# Fitting a helical minibinder to a Hungatella TetR family regulator

The site on this TetR family transcriptional regulator from Hungatella poses a problem of mixed chemistry. Its helices present oily phenylalanine, leucine and methionine side chains, interspersed with polar and charged groups. A binder has to cover the oily surface without crowding it, while leaving the polar groups either a partner or access to water.

Target sequence: MPTERFNKLPEEKKKAIRDAAMEECIRVPFEKVSINKIIQNAGISRGSFYTYFEDKRDVVRYIFSDTADKLKDFWTTSVVSNGGDLWSASEELLDQAITFAQKGKTFQMLQSFVLYQDFDKLFSEVHGGNHMGEKKGNEILAALYEVTDRANFQKTDMKSFTLLVSMIMACVMESIGWYNRHMESEENIKKIFREKLEILQHGICKQ

The starting minibinder, 75 residues long: SSSSLSLFFRWFLRMILDAAEAIVESAKKDDGDEELKRLVKKAKKRLDRFADAFFDELGDEDGKKSFKKQLDEIF

The predicted pose of the binder on its target:
């Protein structure tokens, strides 16, 4: 994970480092990822890099952790902006996820990892400890639970809420999969997603 | 619990499957690219090993079987 010194950087500098790392991870197999290329493209010194990250694997952990943080922040902000309305916020989440897929390089980086890497080896080294994925999932759930208006829900316990959020995310991920594989029009993807949300809403809300 | 994947891991595993499917589709469209076909076959083997490592660590045999079934359908 990145250091506090990295976390205190201006957002534009963090973005430059993230983008340079992603470009390098797209360019070559991870074994051949060059810290020199990353620092050159990010406009930082080698010494500064090691004040931010332990090694290049730590940069990959950061990219995934940062993506999870951005998802949490967007979804929770959308719920608050919609007065606690999880349903409207979840439609906005899909819109944002499609926009990110259009402009972001995360999917390209993952394709490169799948195609060229000893992915099992890389993941086991990143997976060691396994706390990041569970921690990030729990943070998203807790944040959404705090800001979601549950007054009209039949069940308001955390277990029921976790199941609901998991189902919404599954629908988002399915929709993004269709988008990335060019299987459906963007308009139809959003229409089907809305119909699925209506089914879930009928299942959790008071009649 | 070990039978329920975290939200982050469900997102990650789905993205892996989508990436695999995109690569397989590319190899089918570019049927003259023997290097790409070779890489795709190797990718399946690596993803099978990934599934072993990942789901065995979690103790999730049902998750492993489901993920590997989806890999077989893709490849």
């Amino acid at each position: 994970m990145p250091t506090e010194r990295f976390n205190k950087l201006p957002e534009e500098k963090k973005k430059a480092i993230r983008d340079a790392a992603m470009e390098e991870c797209i360019r070559v197999p991870f074994e051949k990822v060059s810290i020199n290329k990353i620092i050159q493209n990010a406009g930082i010194s080698r010494g500064s890099f090691y004040t931010y990250f332990e090694d290049k694997r730590d940069v990959v952990r950061y990219i995934f952790s940062d993506t999870a943080d951005k998802l949490k922040d967007f979804w929770t902000t959308s719920v608050v902006s919609n007065g606690g309305d999880l349903w409207s916020a979840s439609e906005e989440l899909l819109d944002q996820a499609i926009t990110f897929a259009q402009k972001g390089k995360t999917f390209q980086m993952l394709q490169s990892f799948v195609l060229y890497q000893d992915f099992d080896k890389l993941f086991s080294e990143v997976h060691g400890g396994n706390h990041m994925g569970e921690k990030k999932g729990n943070e998203i759930l807790a944040a959404l639970y705090e800001v979601t208006d549950r007054a009209n829900f039949q069940k308001t316990d955390m277990k029921s809420f976790t199941l609901l959020v998991s189902m919404i995310m599954a629908c988002v991920m399915e929709s993004i999969g269709w988008y990335n594989r060019h299987m459906e029009s963007e308009e139809n993807i959003k229409k089907i997603f809305r119909e699925k949300l209506e089914i879930l809403q009928h299942g959790i809300c008071k009649q | 619990s070990s039978s329920s994947l975290s939200l982050f891991f469900r997102w990650f595993l789905r993205m892996i499957l989508d990436a695999a499917e995109a690569i397989v589709e590319s190899a089918k469209k570019d049927d003259g690219d023997e290097e790409l076909k070779r890489l795709v076959k190797k990718a399946k083997k690596r993803l099978d090993r990934f599934a072993d490592a990942f789901f065995d660590e979690l103790g999730d045999e049902d998750g492993k079987k489901s993920f590997k079934k989806q890999l077989d359908e893709i490849f």

The structures and binding outcomes described here are all computed predictions, with no measurement behind them. In each round a script changes the baseline, meaning the best design so far. Target residues are labelled as such, and all others belong to the binder.

## Round 1: Phe8Gln

With Phe8Gln, computed binding goes down sharply, and the baseline stays. Phe8, in the binder's first helix, rests against target Gly133. The variant cannot be placed reliably, but a flexible amide is plausibly a poor substitute for a ring lying over the backbone that glycine exposes.

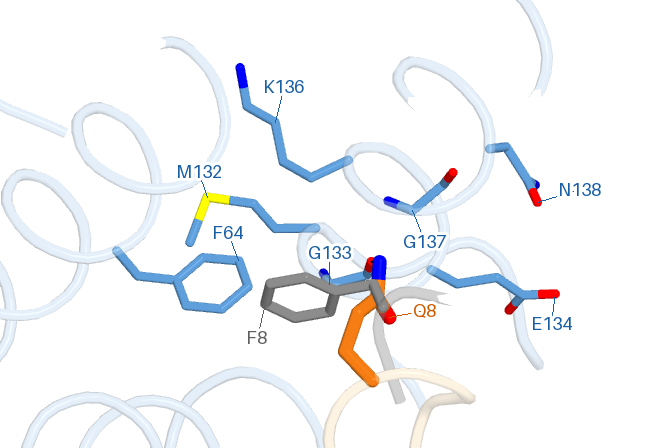
Phe8Gln near target Phe64 and Gly133, with the old side chain gray, the new one orange and target residues blue. Each close-up shows one of several predicted models, with close polar atoms joined by dashes; a bond that most other predictions lack is treated as absent in the text.

## Round 2: Glu21Ser, Ile23Val and Glu57Ala

Glu21Ser, Ile23Val and Glu57Ala together score level with the baseline and are dropped. Ser21 replaces a salt bridge to target Arg181 with a hydrogen bond, Val23 loses target Val114, and Ala57, in the second helix, gives up a glancing contact with target His127. These differences may be minor or may offset each other.

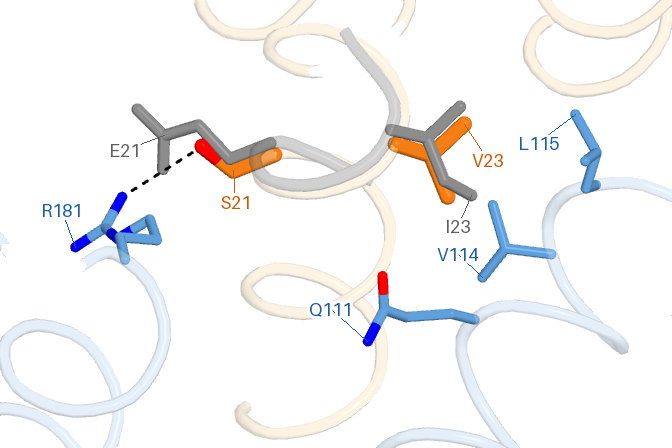
Ile23Val and Glu21Ser with target Gln111, Val114, Leu115 and Arg181.

## Round 3: Phe8Tyr

Phe8Tyr scores far above the baseline and is carried forward. The ring keeps target Gly133, adds contacts with target Ala68, Met132 and Lys136, and both touches and hydrogen bonds to target His127. Tyrosine probably suits this spot because it preserves the flat aromatic face that glutamine lacks while offering a hydroxyl to a polar neighbour.

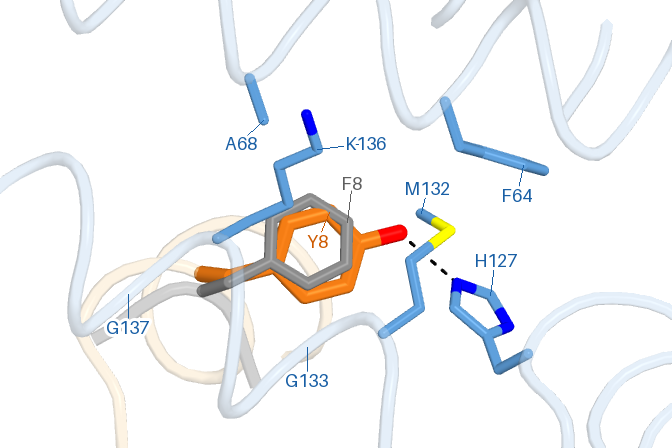
Phe8Tyr among target Ala68, His127, Met132, Gly133 and Lys136.

## Round 4: Phe12Leu and Glu21Asp

With Phe12Leu and Glu21Asp, the modelled interface improves, and both join the baseline. Leu12 keeps target Phe64, Phe123 and His127 but releases target Phe119, which Leu47 now reaches. Asp21 still touches target Arg181, here without the salt bridge. A smaller residue at 12 may help the helices settle, though neither change is tested alone.

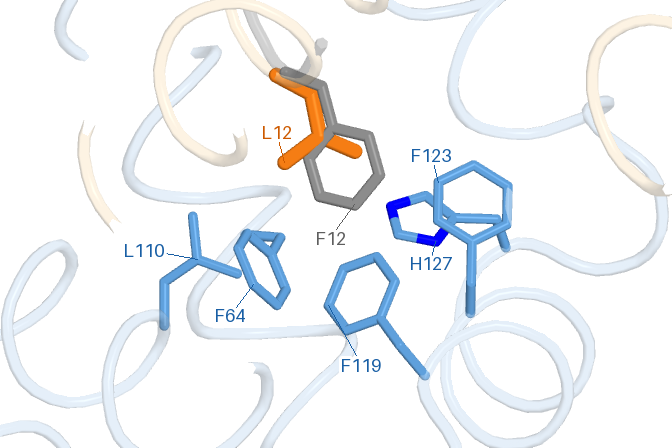
Phe12Leu beside target Phe64, Phe119, Phe123 and His127.

## Round 5: Met15Leu, Asp18Leu and Ile23Val

Met15Leu, Asp18Leu and Ile23Val leave computed binding about the same, so the baseline stands. Leu18 exchanges a hydrogen bond to target Asn180 for nonpolar contact with target Met173 and Ile176. Leu15 only grazes target Phe107, against which methionine sits, and Val23 loses target Leu115. Gains and losses along the first helix may cancel.

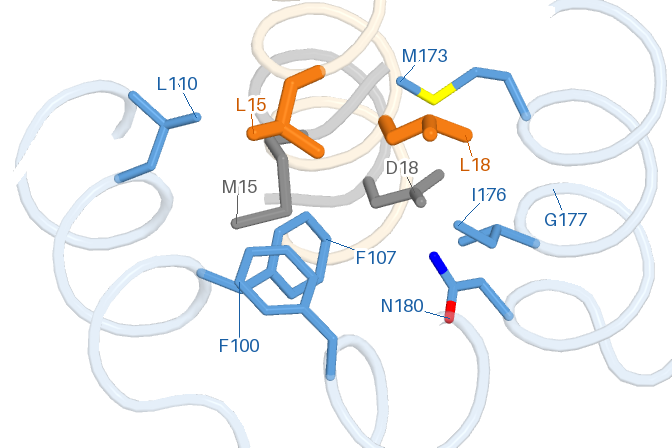
Asp18Leu and Met15Leu with target Phe107, Met173, Ile176 and Asn180.

## Round 6: Leu7Ser, Arg14Phe and Ala19Leu

Combining Leu7Ser, Arg14Phe and Ala19Leu sends computed binding down steeply, and none is kept. No dependable complex emerges. In the baseline, Leu7 covers target Ile140, Leu141, Val165 and Met169, Arg14 lies along target Met173, and Ala19 tucks against target Phe107, Leu110 and Gln111. Serine could leave an oily patch uncovered, or either bulky replacement could crowd its neighbours.

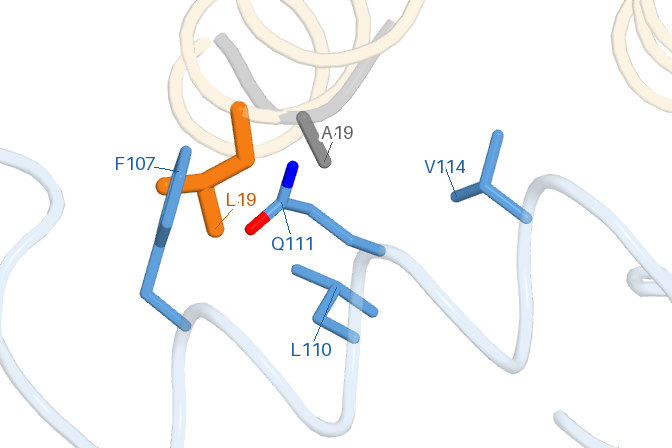
Ala19Leu, overlaid on the baseline pose, with target Phe107, Leu110, Gln111 and Val114.

## Round 7: Arg14Pro

Arg14Pro scores far below the baseline and is discarded. Pro14 retains target Met173 but loses target Gly177, while Leu7 slips off target Ile140 and Val165. Proline lacks the backbone hydrogen that a helix uses for bonding, so it probably distorts the first helix.

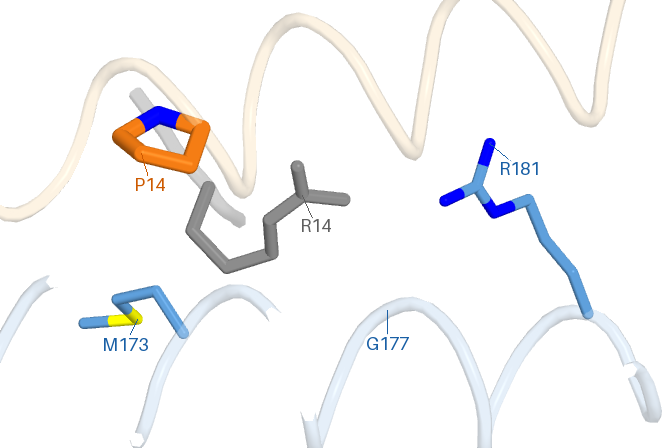
Arg14Pro with target Met173, Gly177 and Arg181.

## Round 8: Arg10Gln, Trp11Ile and Asp18Leu

After Arg10Gln, Trp11Ile and Asp18Leu, computed binding goes up, and all three enter the baseline. Position 10 trades contact with target Met169 for a hydrogen bond to target Ser166. Position 11 leaves target Phe64 and Thr67 to cover that methionine. Leu18 keeps target Phe107 and swaps target Asn180 for target Ile176.

Met15 also gains target Phe100 and Met173, suggesting a better match between nonpolar surfaces. Asp18Leu appears in the neutral round 5 too, so the credit belongs to the combination.

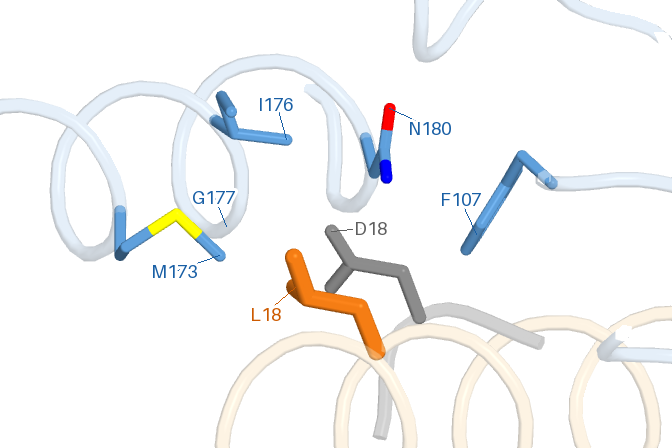
Asp18Leu with target Phe107, Ile176 and Asn180.

## Round 9: Leu7Ile, Leu47Pro and Phe50Tyr

Under Leu7Ile, Leu47Pro and Phe50Tyr, the modelled interface deteriorates severely, and the baseline is retained. The variant's placement is too uncertain to interpret. In the baseline, Leu7 fills its oily patch, Leu47 meets target Val114 and Phe119, and Phe50 meets target Phe119, Asp120 and Phe123. Proline in the second helix is a likely culprit, although altered branching or an extra hydroxyl could contribute.

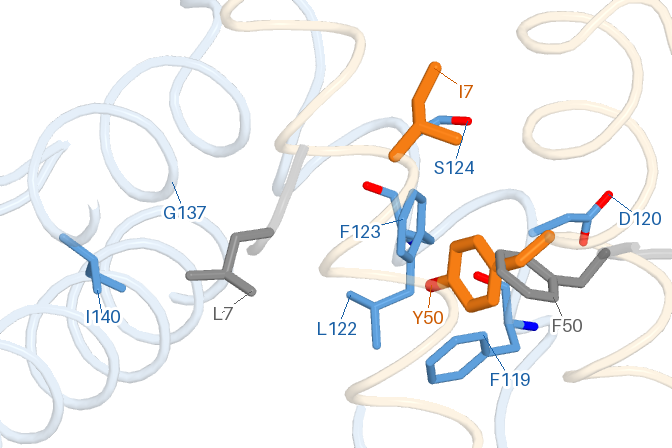
Leu7Ile and Phe50Tyr, overlaid on the baseline pose, with target Phe119, Asp120, Phe123 and Ile140.

## Round 10: Ala22Gln, Leu39Phe and Phe50Ala

The variant with Ala22Gln, Leu39Phe and Phe50Ala scores below the baseline and is set aside. Gln22 turns a simple contact with target Gln111 into a hydrogen bond, and Phe39 keeps target Leu115 and Tyr116. Ala50 falls short of target Phe123, and losing that aromatic packing may outweigh the new bond.

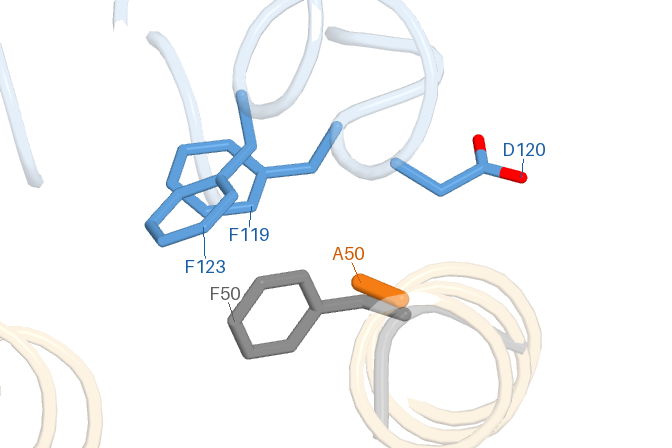
Phe50Ala with target Phe119, Asp120 and Phe123.

## Round 11: Leu12Ile

Leu12Ile makes little difference to computed binding, and leucine stays. Leu12 by now touches just target Phe123, while isoleucine also reaches target Phe64. The position appears to accept either shape, and an added contact need not bring a gain.

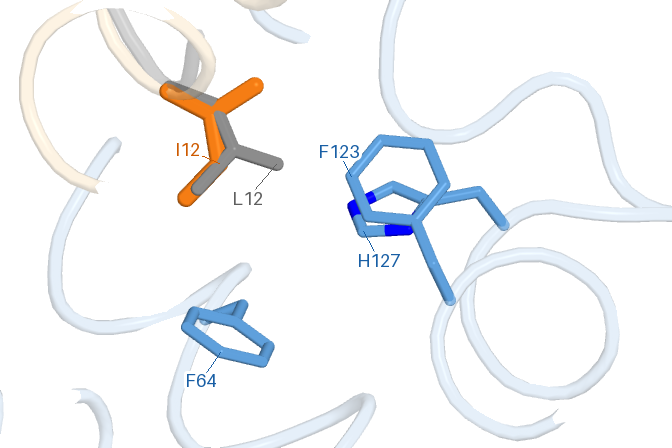
Leu12Ile with target Phe64, Phe123 and His127.

## Round 12: Ala20Leu

Ala20Leu drives computed binding far down and is rejected. Ala20 only brushes target Val114, and Leu20 finds no lasting partner on the target, so its direct contacts do not explain the drop. Tyr8, Ala22 and Leu47 all lose some contact, hinting that the added bulk shifts the binder's own helices.

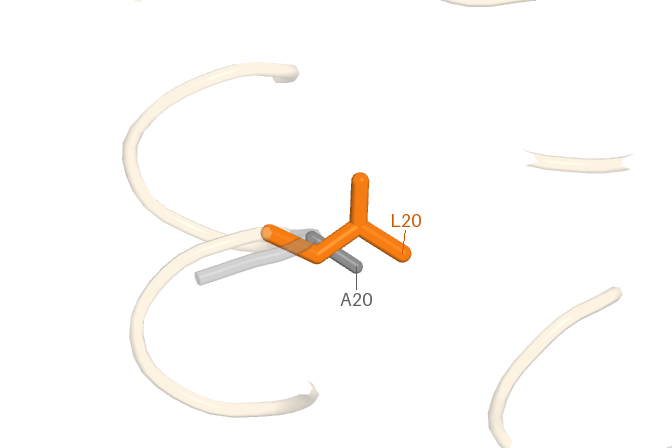
Ala20Leu, with the old binder overlaid on the new pose and no target residue near enough to draw.

## Round 13: Phe9Leu, Glu25Gln and Ala43Gly

With Phe9Leu, Glu25Gln and Ala43Gly, the modelled interface deteriorates, and the baseline holds. Phe9 spans target Phe123, His127 and Gly133, whereas Leu9 meets only target Asn130. Positions 25 and 43 have at most marginal target contact before or after. The lost ring is a plausible cause, though glycine may also loosen the second helix.

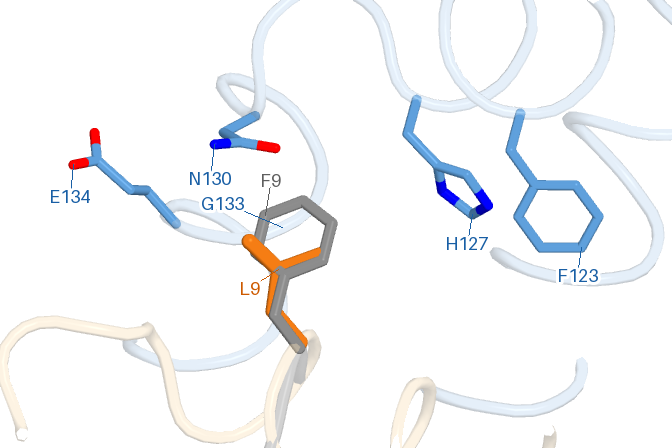
Phe9Leu with target Phe123, His127, Asn130 and Gly133.

## Round 14: Ser6Ala, Ala19Leu and Asp21His

Ser6Ala, Ala19Leu and Asp21His together score far below the baseline and are not adopted. With no trustworthy pose, the clues come from the baseline. Alanine removes the hydroxyl of loop residue Ser6, which hydrogen bonds to the backbone of target Gly133. Histidine removes the charge of Asp21, now salt-bridged to target Arg181. Ala19Leu recurs from round 6, which suggests crowding without proving it.

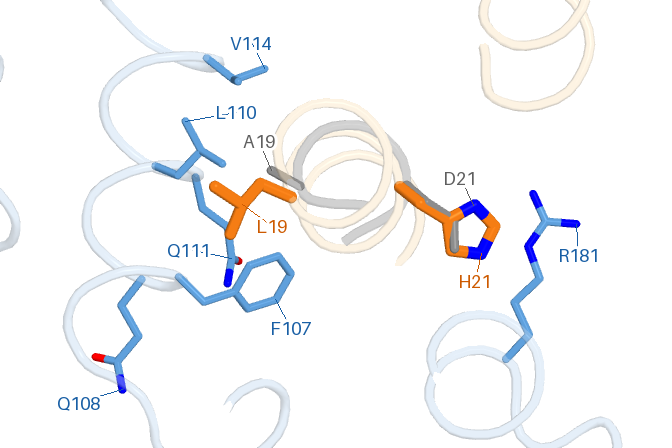
Ala19Leu and Asp21His, overlaid on the baseline pose, with target Leu110, Gln111 and Arg181.

## Round 15: Tyr8Phe, Asp21Lys and Arg46Asn

Following Tyr8Phe, Asp21Lys and Arg46Asn, computed binding goes down by a wide margin, leaving the baseline in place. Phe8 loses the hydrogen bond to target His127, and Lys21 parts from the like-charged target Arg181. Asn46 keeps a hydrogen bond to the backbone of target Gln117 but loses that to target Leu115. Round 3 implicates the missing hydroxyl, though all three changes may matter.

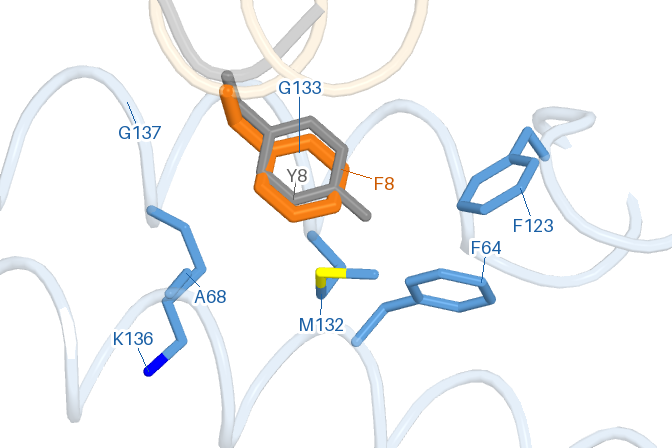
Tyr8Phe with target Phe64, Ala68, Met132 and Gly133.

## The resulting design

The best design comes from round 8 and scores far above the start, with a confidently predicted interface. It carries Phe8Tyr, Arg10Gln, Trp11Ile, Phe12Leu, Asp18Leu and Glu21Asp.

Final sequence: SSSSLSLYFQILLRMILLAADAIVESAKKDDGDEELKRLVKKAKKRLDRFADAFFDELGDEDGKKSFKKQLDEIF

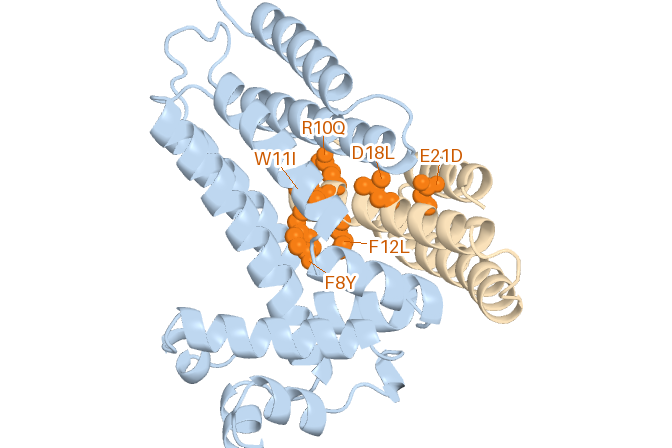
The whole final complex, with the target pale blue, the binder pale orange and side chains that differ from the start as orange spheres.

## What this target wants from a binder

The predictions favor a largely nonpolar helical face with selected polar partners. The clearest preference is tyrosine at 8, whose ring lies on target Gly133 and which hydrogen bonds to target His127. Evidence from grouped changes supports Leu7 against the patch around target Ile140, an aromatic ring at 9, and aliphatic side chains at 11, 12 and 18, with Met15 among them. Leucine and isoleucine serve about equally at 12.

On the second helix, the favored design sets Leu47 and Phe50 against target Phe119, and Arg46 against the target's backbone at Leu115 and Gln117. Further polar pairings link Gln10 to target Ser166 and Asp21 to target Arg181, although that salt bridge appears dispensable.

The predictions argue against proline within the helices, glutamine at 8 and bulk at 20. Less certainly, they also disfavor enlarging Ala19, placing a positive charge at 21, and stripping away the nonpolar surface of Leu7, Phe9 or Phe50.